User: The target is the bacterial phosphoribosylformylglycinamidine synthase subunit PurS: MAIARVIVELKPGVLDPQGEAIKNSLHALGYEEVKKVRVGKFITLEVEGNDLKEIEERVKEMADKLLANVVIEKFTVQVEG

The starting design is an 83-residue minibinder: GPSSMSANDILKKIVSLVEEGKFDEVRDFLIEVVEEVDSVPILKIIADNFKDYIPLLPEEDKDKAYALYKEFARMIDEKRASQ

A model of the two together, with the target as the first chain:
């Protein structure tokens, strides 16, 4: 059994209205030092198997097929046994 | 067909057709996708991801793309209600 972590982020240059809204709210609360907010997804999977390299390849495939919106997002995968 | 495609394969095809200005073909493909993809959660992911892409389109295409998204969303809701 392994734990795979997929970090999904918007590609550079893609607008993030949620990030802008959060930034504006933080400014209203007094945190004016915040210059940029980018919201992403952090997906954790429990995956059967013990070959971490094979599991990493499979999870990258899952992300490329479903977990990320590949037209506007990029992702990274980390696997721990 | 769509039943053999991943969610992102379907999304990439939708985006490709939209960028080529083939909006009638997009509509036909969306009908086929709703018919052939059984999972409503997967259909919703595709629809939401397509909607999130629309702001990247040229201004003249945004209204047509959004109209297609709304039609797709209605077909997905109808499929959900029939389950």
């Amino acid at each position: 059994m392994a734990i795979a972590r997929v970090i999904v982020e918007l590609k550079p240059g893609v607008l993030d209205p949620q990030g802008e809204a959060i930034k504006n709210s933080l400014h209203a609360l007094g945190y004016e030092e915040v210059k940029k907010v980018r919201v992403g997804k952090f997906i954790t999977l429990e995956v059967e198997g013990n070959d971490l390299k094979e599991i990493e390849e499979r999870v990258k495939e899952m992300a490329d097929k479903l977990l990320a919106n590949v037209v506007i997002e990029k992702f990274t995968v980390q696997v721990e046994g | 067909g769509p039943s053999s495609m991943s969610a992102n394969d379907i999304l990439k095809k939708i985006v490709s057709l939209v960028e080529e200005g083939k909006f009638d073909e997009v509509r036909d493909f969306l009908i086929e996708v709703v018919e052939e993809v059984d999972s409503v959660p997967i259909l919703k992911i595709i629809a939401d991801n397509f909607k999130d892409y629309i702001p990247l389109l040229p201004e003249e295409d945004k209204d047509k793309a959004y109209a297609l998204y709304k039609e797709f969303a209605r077909m997905i809701d109808e499929k959900r209600a029939s389950q």

Where do they meet?

Expert: The binder's first and third helices sit against target residues Asp64 to Ile72, a helix end and the largely hydrophobic loop after it. All structures and outcomes here are computed predictions, not measurements.

User: The first step changes the binder with Ser39→Asn and Asn49→Phe. Ser39, in a loop, has no lasting contact; Asn49, in the third helix, rests on target Asn69 and hydrogen-bonds to it through backbone. Does this impair binding?

Expert: No, predicted binding improves, and both changes carry forward. Phe49 keeps those contacts and adds target Ala68, while Asn39 stays unengaged. Binder Asn8 gains a hydrogen bond to target Val70's backbone, and binder Lys12 eases off that valine. The ring probably covers more nonpolar surface, though neither change is tested alone.

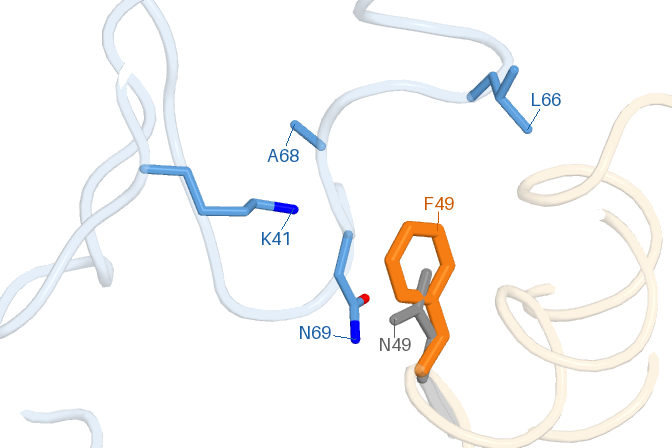
Asn49→Phe near target Leu66, Ala68 and Asn69, with the old side chain gray, the new orange and the target blue. The close-ups each come from a single predicted structure, whose polar contacts are dashed; the description keeps to bonds found in a majority of the models.

User: Predict the outcome of Phe49→Leu with Tyr53→Asn on complex formation. Tyr53, a turn further along, lies against target Val71.

Expert: It is predicted to be strongly disfavoured relative to the best design so far, with no reliable placement. Removing both rings plausibly uncovers the target loop.

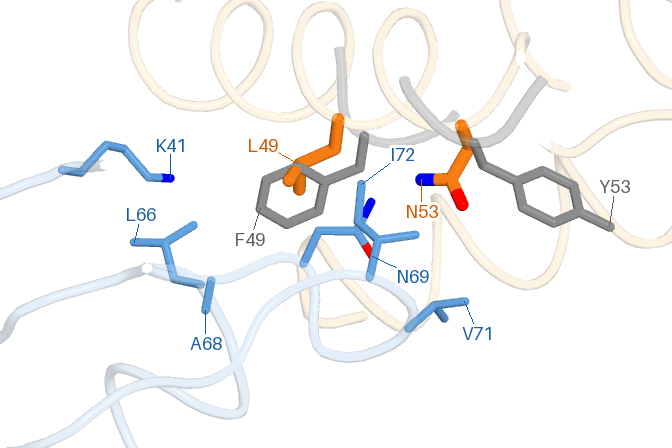
Phe49→Leu and Tyr53→Asn near target Ala68, Asn69 and Val71.

User: In the first helix, Ala7 shares a backbone hydrogen bond with target Lys65, Asn8 bonds to the backbone of target Asp64, Lys65, Ala68 and Val70, and Leu11 touches target Val71. Would Ala7→Ile, Asn8→His and Leu11→Tyr give a stronger or weaker binder?

Expert: Much weaker in the prediction, with no dependable complex. Asparagine's compact amide both donates and accepts hydrogen bonds, and histidine may not reproduce that fit.

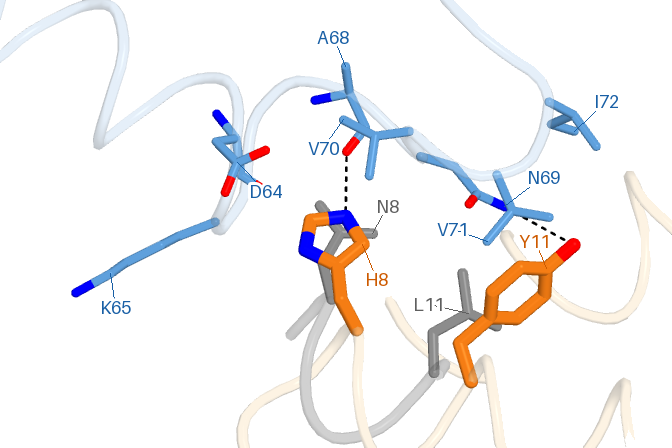
Asn8→His and Leu11→Tyr near target Asp64, Lys65, Val70 and Val71.

User: Does Leu11→Asn with Asp52→Ile reduce affinity? Leu11 covers target Val71; Asp52, in the third helix, only grazes target Asn69 and Ile72.

Expert: Yes, predicted affinity drops sharply, and docking becomes uncertain. A polar group facing valine and a nonpolar one beside asparagine could both be mismatches.

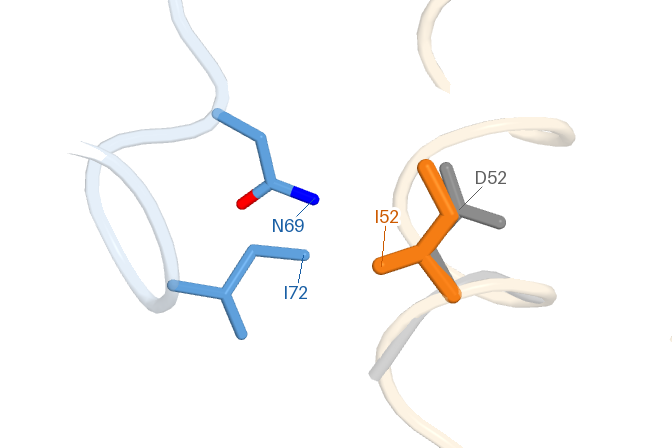
Asp52→Ile, overlaid on the earlier pose, near target Asn69 and Ile72.

User: Does Ala7→Pro impair binding? Ala7 has that backbone bond to target Lys65.

Expert: No, modelled binding improves, making this the best design so far. Proline lacks a backbone NH and gives up the bond, but its ring meets target Leu66. That hydrophobic contact, perhaps with a stiffer helix start, likely outweighs the loss.

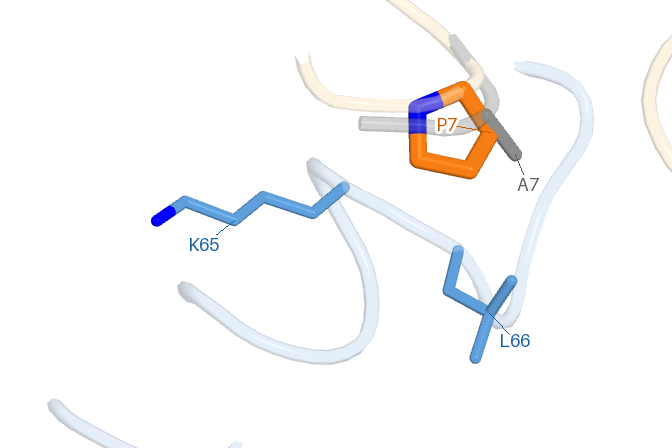
Ala7→Pro near target Lys65 and Leu66.

User: Predict the outcome of Pro7→Glu, Asn8→Leu and Leu11→Ile. The old residues meet target Leu66, the loop's backbone and Val71, respectively.

Expert: Complex formation is predicted to be heavily disfavoured, with no trustworthy pose. Leucine's side chain cannot hydrogen-bond, and glutamate probably suits target Leu66 poorly.

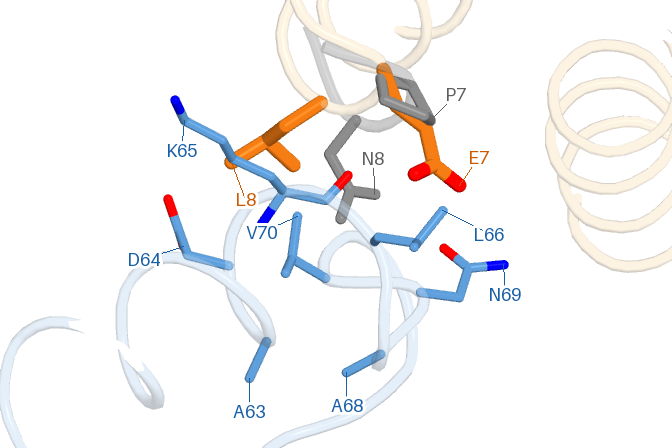
Asn8→Leu and Pro7→Glu, overlaid on the earlier pose, near target Lys65, Leu66 and Val70.

User: Stronger or weaker with Asn8→Gln, Ile45→Pro and Phe49→Leu? Asn8 holds the target backbone; in the third helix, Ile45 touches target Leu66, and Phe49 target Ala68 and Asn69.

Expert: Far weaker, by prediction, and no clear arrangement emerges. Glutamine's extra carbon may misplace the amide, while proline could distort the helix.

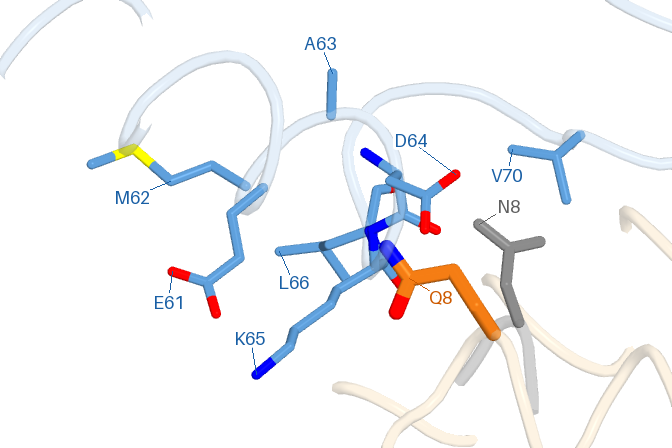
Asn8→Gln, overlaid on the earlier pose, near target Asp64, Lys65 and Val70.

User: Do Asn8→Ser, Leu11→Val and Phe49→Ile reduce affinity? These positions contact the target's backbone, Val71, and Ala68 and Asn69, respectively.

Expert: Yes, expected affinity falls steeply, leaving the binder's position unresolved. All three replacements are smaller and may fall short of their partners.

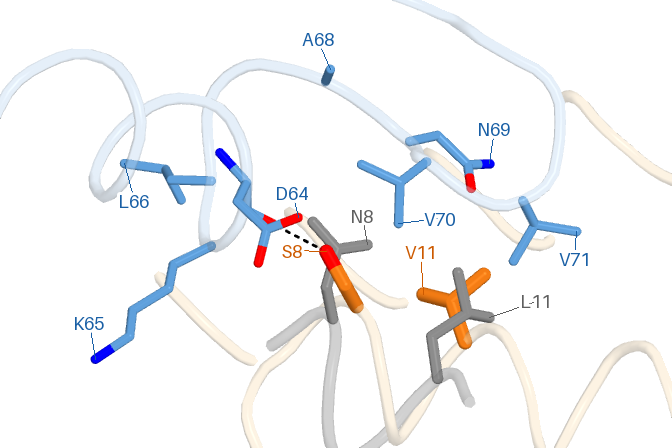
Asn8→Ser and Leu11→Val near target Lys65, Val70 and Val71.

User: Do Phe49→Ile, Tyr53→Phe and Leu56→Ile impair binding? Phe49 and Tyr53 cover target Ala68, Asn69 and Val71; Leu56, further along that helix, touches target Val14 and Ile72.

Expert: Yes, predicted binding is badly impaired, without a credible pose. All three remain hydrophobic, suggesting that shape, or tyrosine's hydroxyl, also matters.

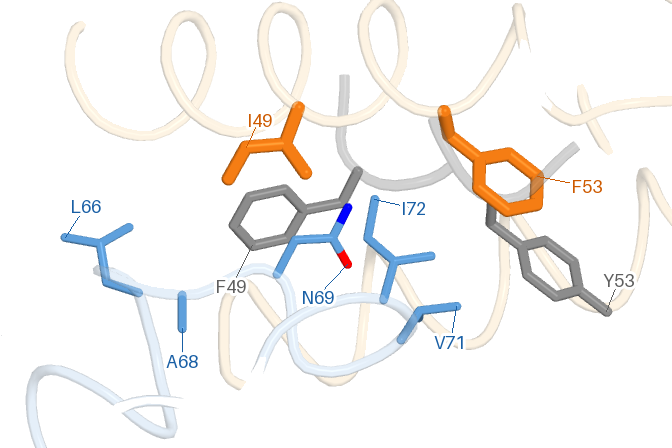
Phe49→Ile and Tyr53→Phe near target Ala68, Asn69 and Val71.

User: Predict the outcome of Pro41→Asp, Asp52→Glu and Leu56→Ser. Pro41, early in the third helix, makes no consistent contact, Asp52 skims target Asn69 and Ile72, and Leu56 rests on target Val14 and Ile72.

Expert: Complex formation is predicted to be favoured, and all three join the best design so far. Glu52 hydrogen-bonds to target Asn69, although it approaches the like-charged target Glu73. Ser56 keeps only faint contact, and Asp41 has no steady partner. Binder Phe49 now reaches target Leu66, and binder Pro55 target Leu15. Longer reach at 52 and less bulk at 56 may reseat the helix, but their contributions cannot be separated.

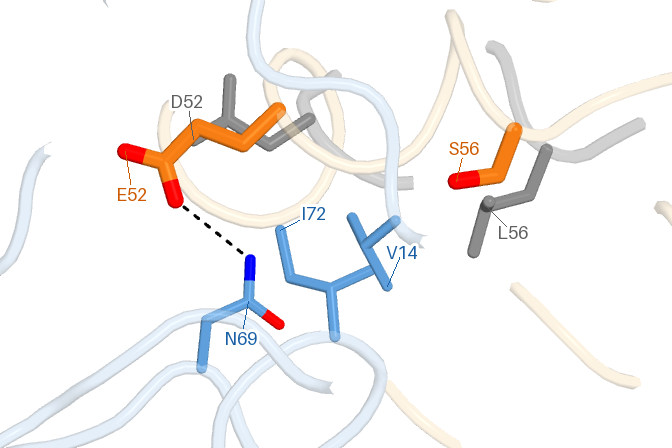
Asp52→Glu and Leu56→Ser near target Val14, Asn69 and Ile72.

User: Stronger or weaker with Leu11→Met, Ile45→Ser and Phe49→Trp? The old residues cover target Val71, Leu66, and the patch of Leu66, Ala68 and Asn69, respectively.

Expert: Predicted to be much weaker, with no settled docking. Serine probably exposes target Leu66, and tryptophan may crowd the loop.

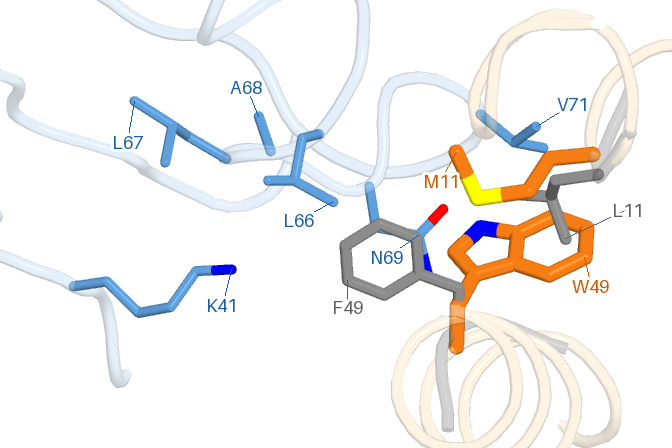
Phe49→Trp and Leu11→Met, overlaid on the earlier pose, near target Leu66, Asn69 and Val71.

User: With those same starting contacts, do just Leu11→Ile and Phe49→Trp reduce affinity?

Expert: Yes, computed affinity is greatly reduced. Both replacements keep their partners, but binder Asn8 loses a hydrogen bond to target Lys65's backbone, Glu52 its bond to target Asn69, and Tyr53 its contact with target Val71. The altered shapes seem to nudge neighbours out of place.

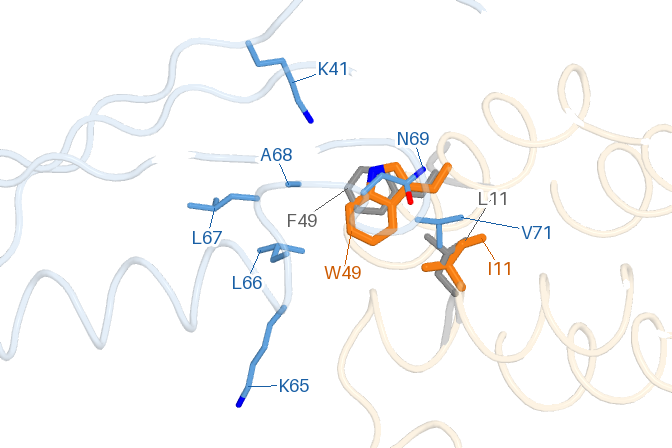
Phe49→Trp and Leu11→Ile near target Leu66, Asn69 and Val71.

User: Do Phe49→Gln and Tyr53→Met impair binding? Phe49 spans target Leu66, Ala68 and Asn69, and Tyr53 meets target Val71.

Expert: Yes, severely in the prediction. Gln49 keeps target Asn69 and hydrogen-bonds to Leu66's backbone, but no longer packs against Leu66 or Ala68. Met53 touches target Val71 and Ile72, while binder Asn8 loses bonds to the backbone of target Lys65 and Val70. The new contacts apparently cannot replace the rings' fit.

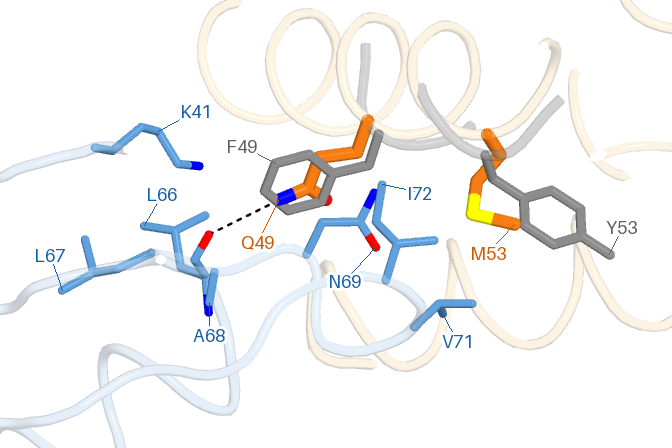
Phe49→Gln and Tyr53→Met near target Leu66, Asn69, Val71 and Ile72.

User: Predict the outcome of Pro7→Lys, Glu52→Pro and Tyr53→Phe, whose old residues engage target Leu66, Asn69 and Val71, respectively.

Expert: The complex is predicted to be strongly disfavoured, its geometry uncertain. Proline at 52 removes a hydrogen-bonding side chain and may kink the helix.

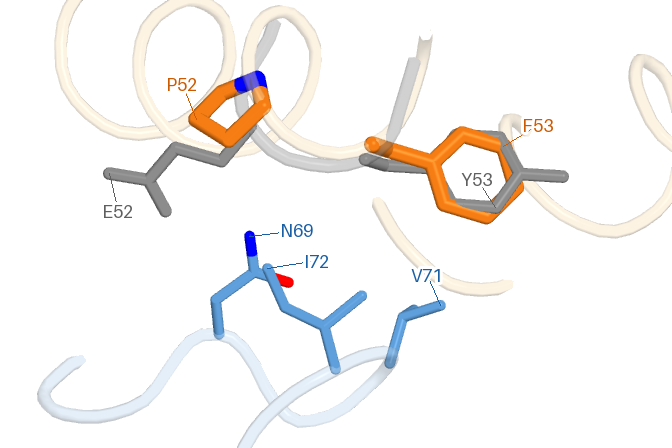
Glu52→Pro and Tyr53→Phe, overlaid on the earlier pose, near target Asn69 and Val71.

User: Stronger or weaker with Asn8→Arg and Phe49→Leu? Asn8 grips the target loop's backbone, and Phe49 covers target Leu66, Ala68 and Asn69.

Expert: Far weaker as modelled, with no convincing placement. Arginine is probably too long for asparagine's niche, and leucine offers less surface than the ring.

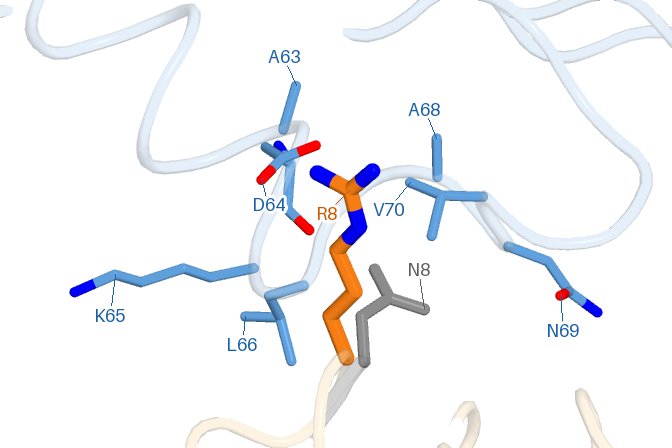
Asn8→Arg, overlaid on the earlier pose, near target Asp64, Lys65, Ala68 and Val70.

User: Do Phe49→Tyr, Glu52→Arg and Tyr53→Phe reduce affinity? Phe49 covers that same patch, Glu52 bonds to target Asn69 near Glu73, and Tyr53 touches target Val71.

Expert: Yes, predicted affinity falls, though less drastically. Tyr49 hydrogen-bonds to the backbone of target Leu66 and Leu67, Arg52 meets target Ile72 and forms a salt bridge with Glu73, and Phe53 keeps target Val71. However, position 49 stops packing against Leu66, position 52 loses Asn69, and binder Asn8 loses its bond to target Val70. Those losses may outweigh the better charge pairing.

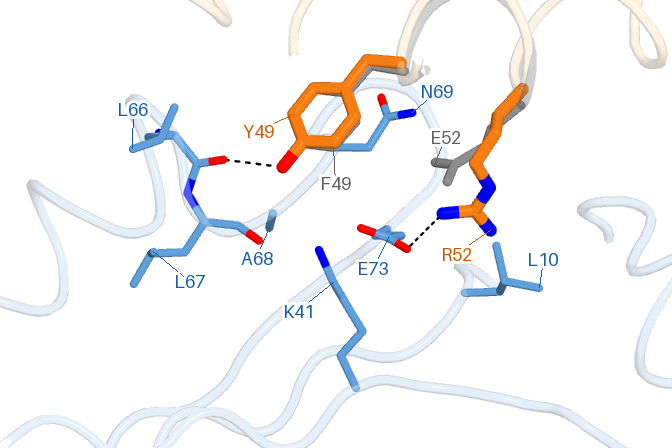
Phe49→Tyr and Glu52→Arg near target Leu66, Leu67, Asn69 and Glu73.

User: Does Lys12→Met impair binding? This first-helix lysine only brushes target Val70 and Val71.

Expert: Yes, predicted binding suffers greatly, and no reliable pose remains. Such faint contacts do not explain the result.

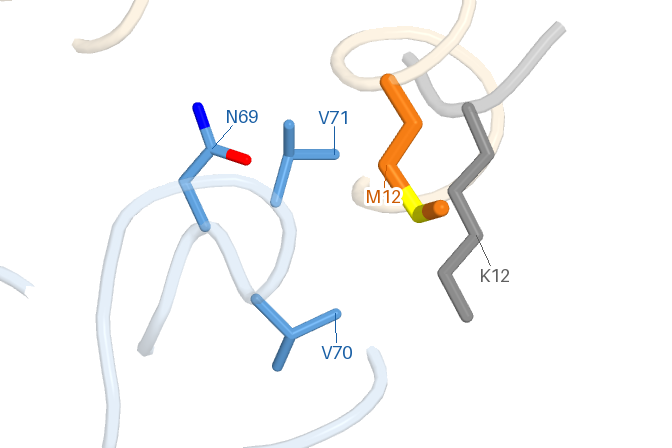
Lys12→Met near target Asn69, Val70 and Val71.

User: Predict the outcome of Pro7→Ile, Glu52→Arg and Pro55→Leu. Pro7 touches target Leu66, Glu52 bonds to target Asn69, and Pro55, in the third helix, rests on target Leu15 and Pro17.

Expert: Complex formation is expected to be heavily disfavoured, with docking unresolved. Replacing both prolines may loosen the local shapes that fit these hydrophobic partners.

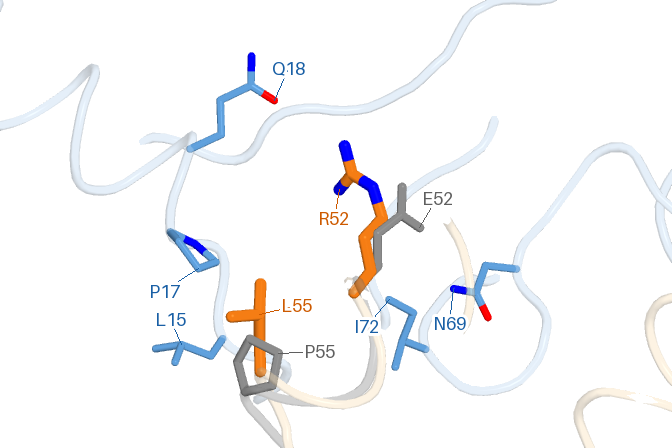
Glu52→Arg and Pro55→Leu, overlaid on the earlier pose, near target Leu15, Pro17 and Asn69.

User: Stronger or weaker with Asn8→Tyr, Glu52→Asp and Tyr53→Lys? The old residues engage the target's loop backbone, Asn69 and Val71, respectively.

Expert: Much weaker by prediction, without a dependable complex. Tyrosine likely crowds the loop, aspartate may fall short of target Asn69, and lysine brings charge beside a valine.

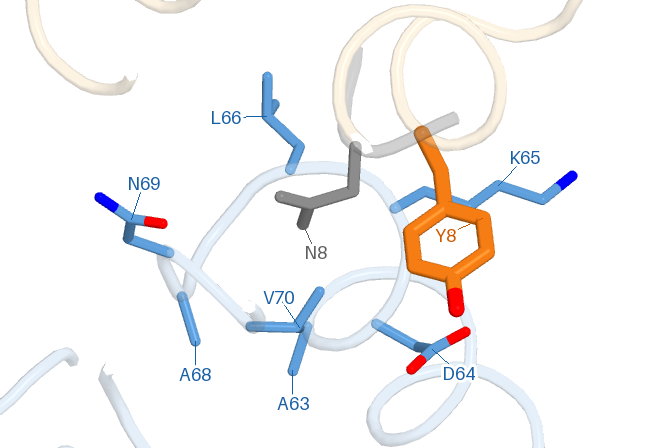
Asn8→Tyr, overlaid on the earlier pose, near target Asp64, Lys65, Ala68 and Val70.

User: Which design is best overall?

Expert: The one carrying Ala7→Pro, Ser39→Asn, Pro41→Asp, Asn49→Phe, Asp52→Glu and Leu56→Ser: GPSSMSPNDILKKIVSLVEEGKFDEVRDFLIEVVEEVDNVDILKIIADFFKEYIPSLPEEDKDKAYALYKEFARMIDEKRASQ

It is predicted to bind far better than the start, with a confidently modelled interface.

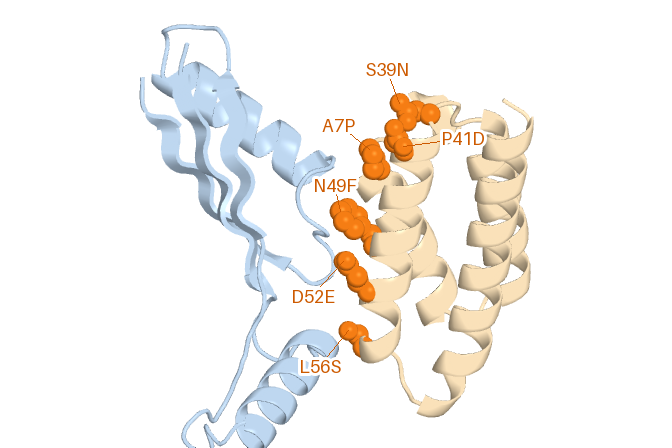
The final complex, with the target pale blue, the binder pale orange and side chains differing from the start as orange spheres.

User: What does this target want from a binder?

Expert: The predictions favor a compact amide, binder Asn8, bonding to the target backbone at Asp64, Lys65, Ala68 and Val70. Around it they favor fitted hydrophobic cover: binder Pro7, Ile45 and Phe49 on target Leu66, with Phe49 extending over Ala68 and Asn69; binder Leu11, Val15 and Tyr53 on target Val71; and binder Pro55 on target Leu15 and Pro17. Binder Glu52 supplies a polar link to target Asn69, and position 56 can be small.

They argue against replacing binder Asn8 or Leu11, making Phe49 aliphatic, polar or bulkier, putting proline at 45 or 52, or swapping Lys12 for methionine. Only Ala7→Pro and Lys12→Met are tested alone, so the other preferences are inferred from combined changes.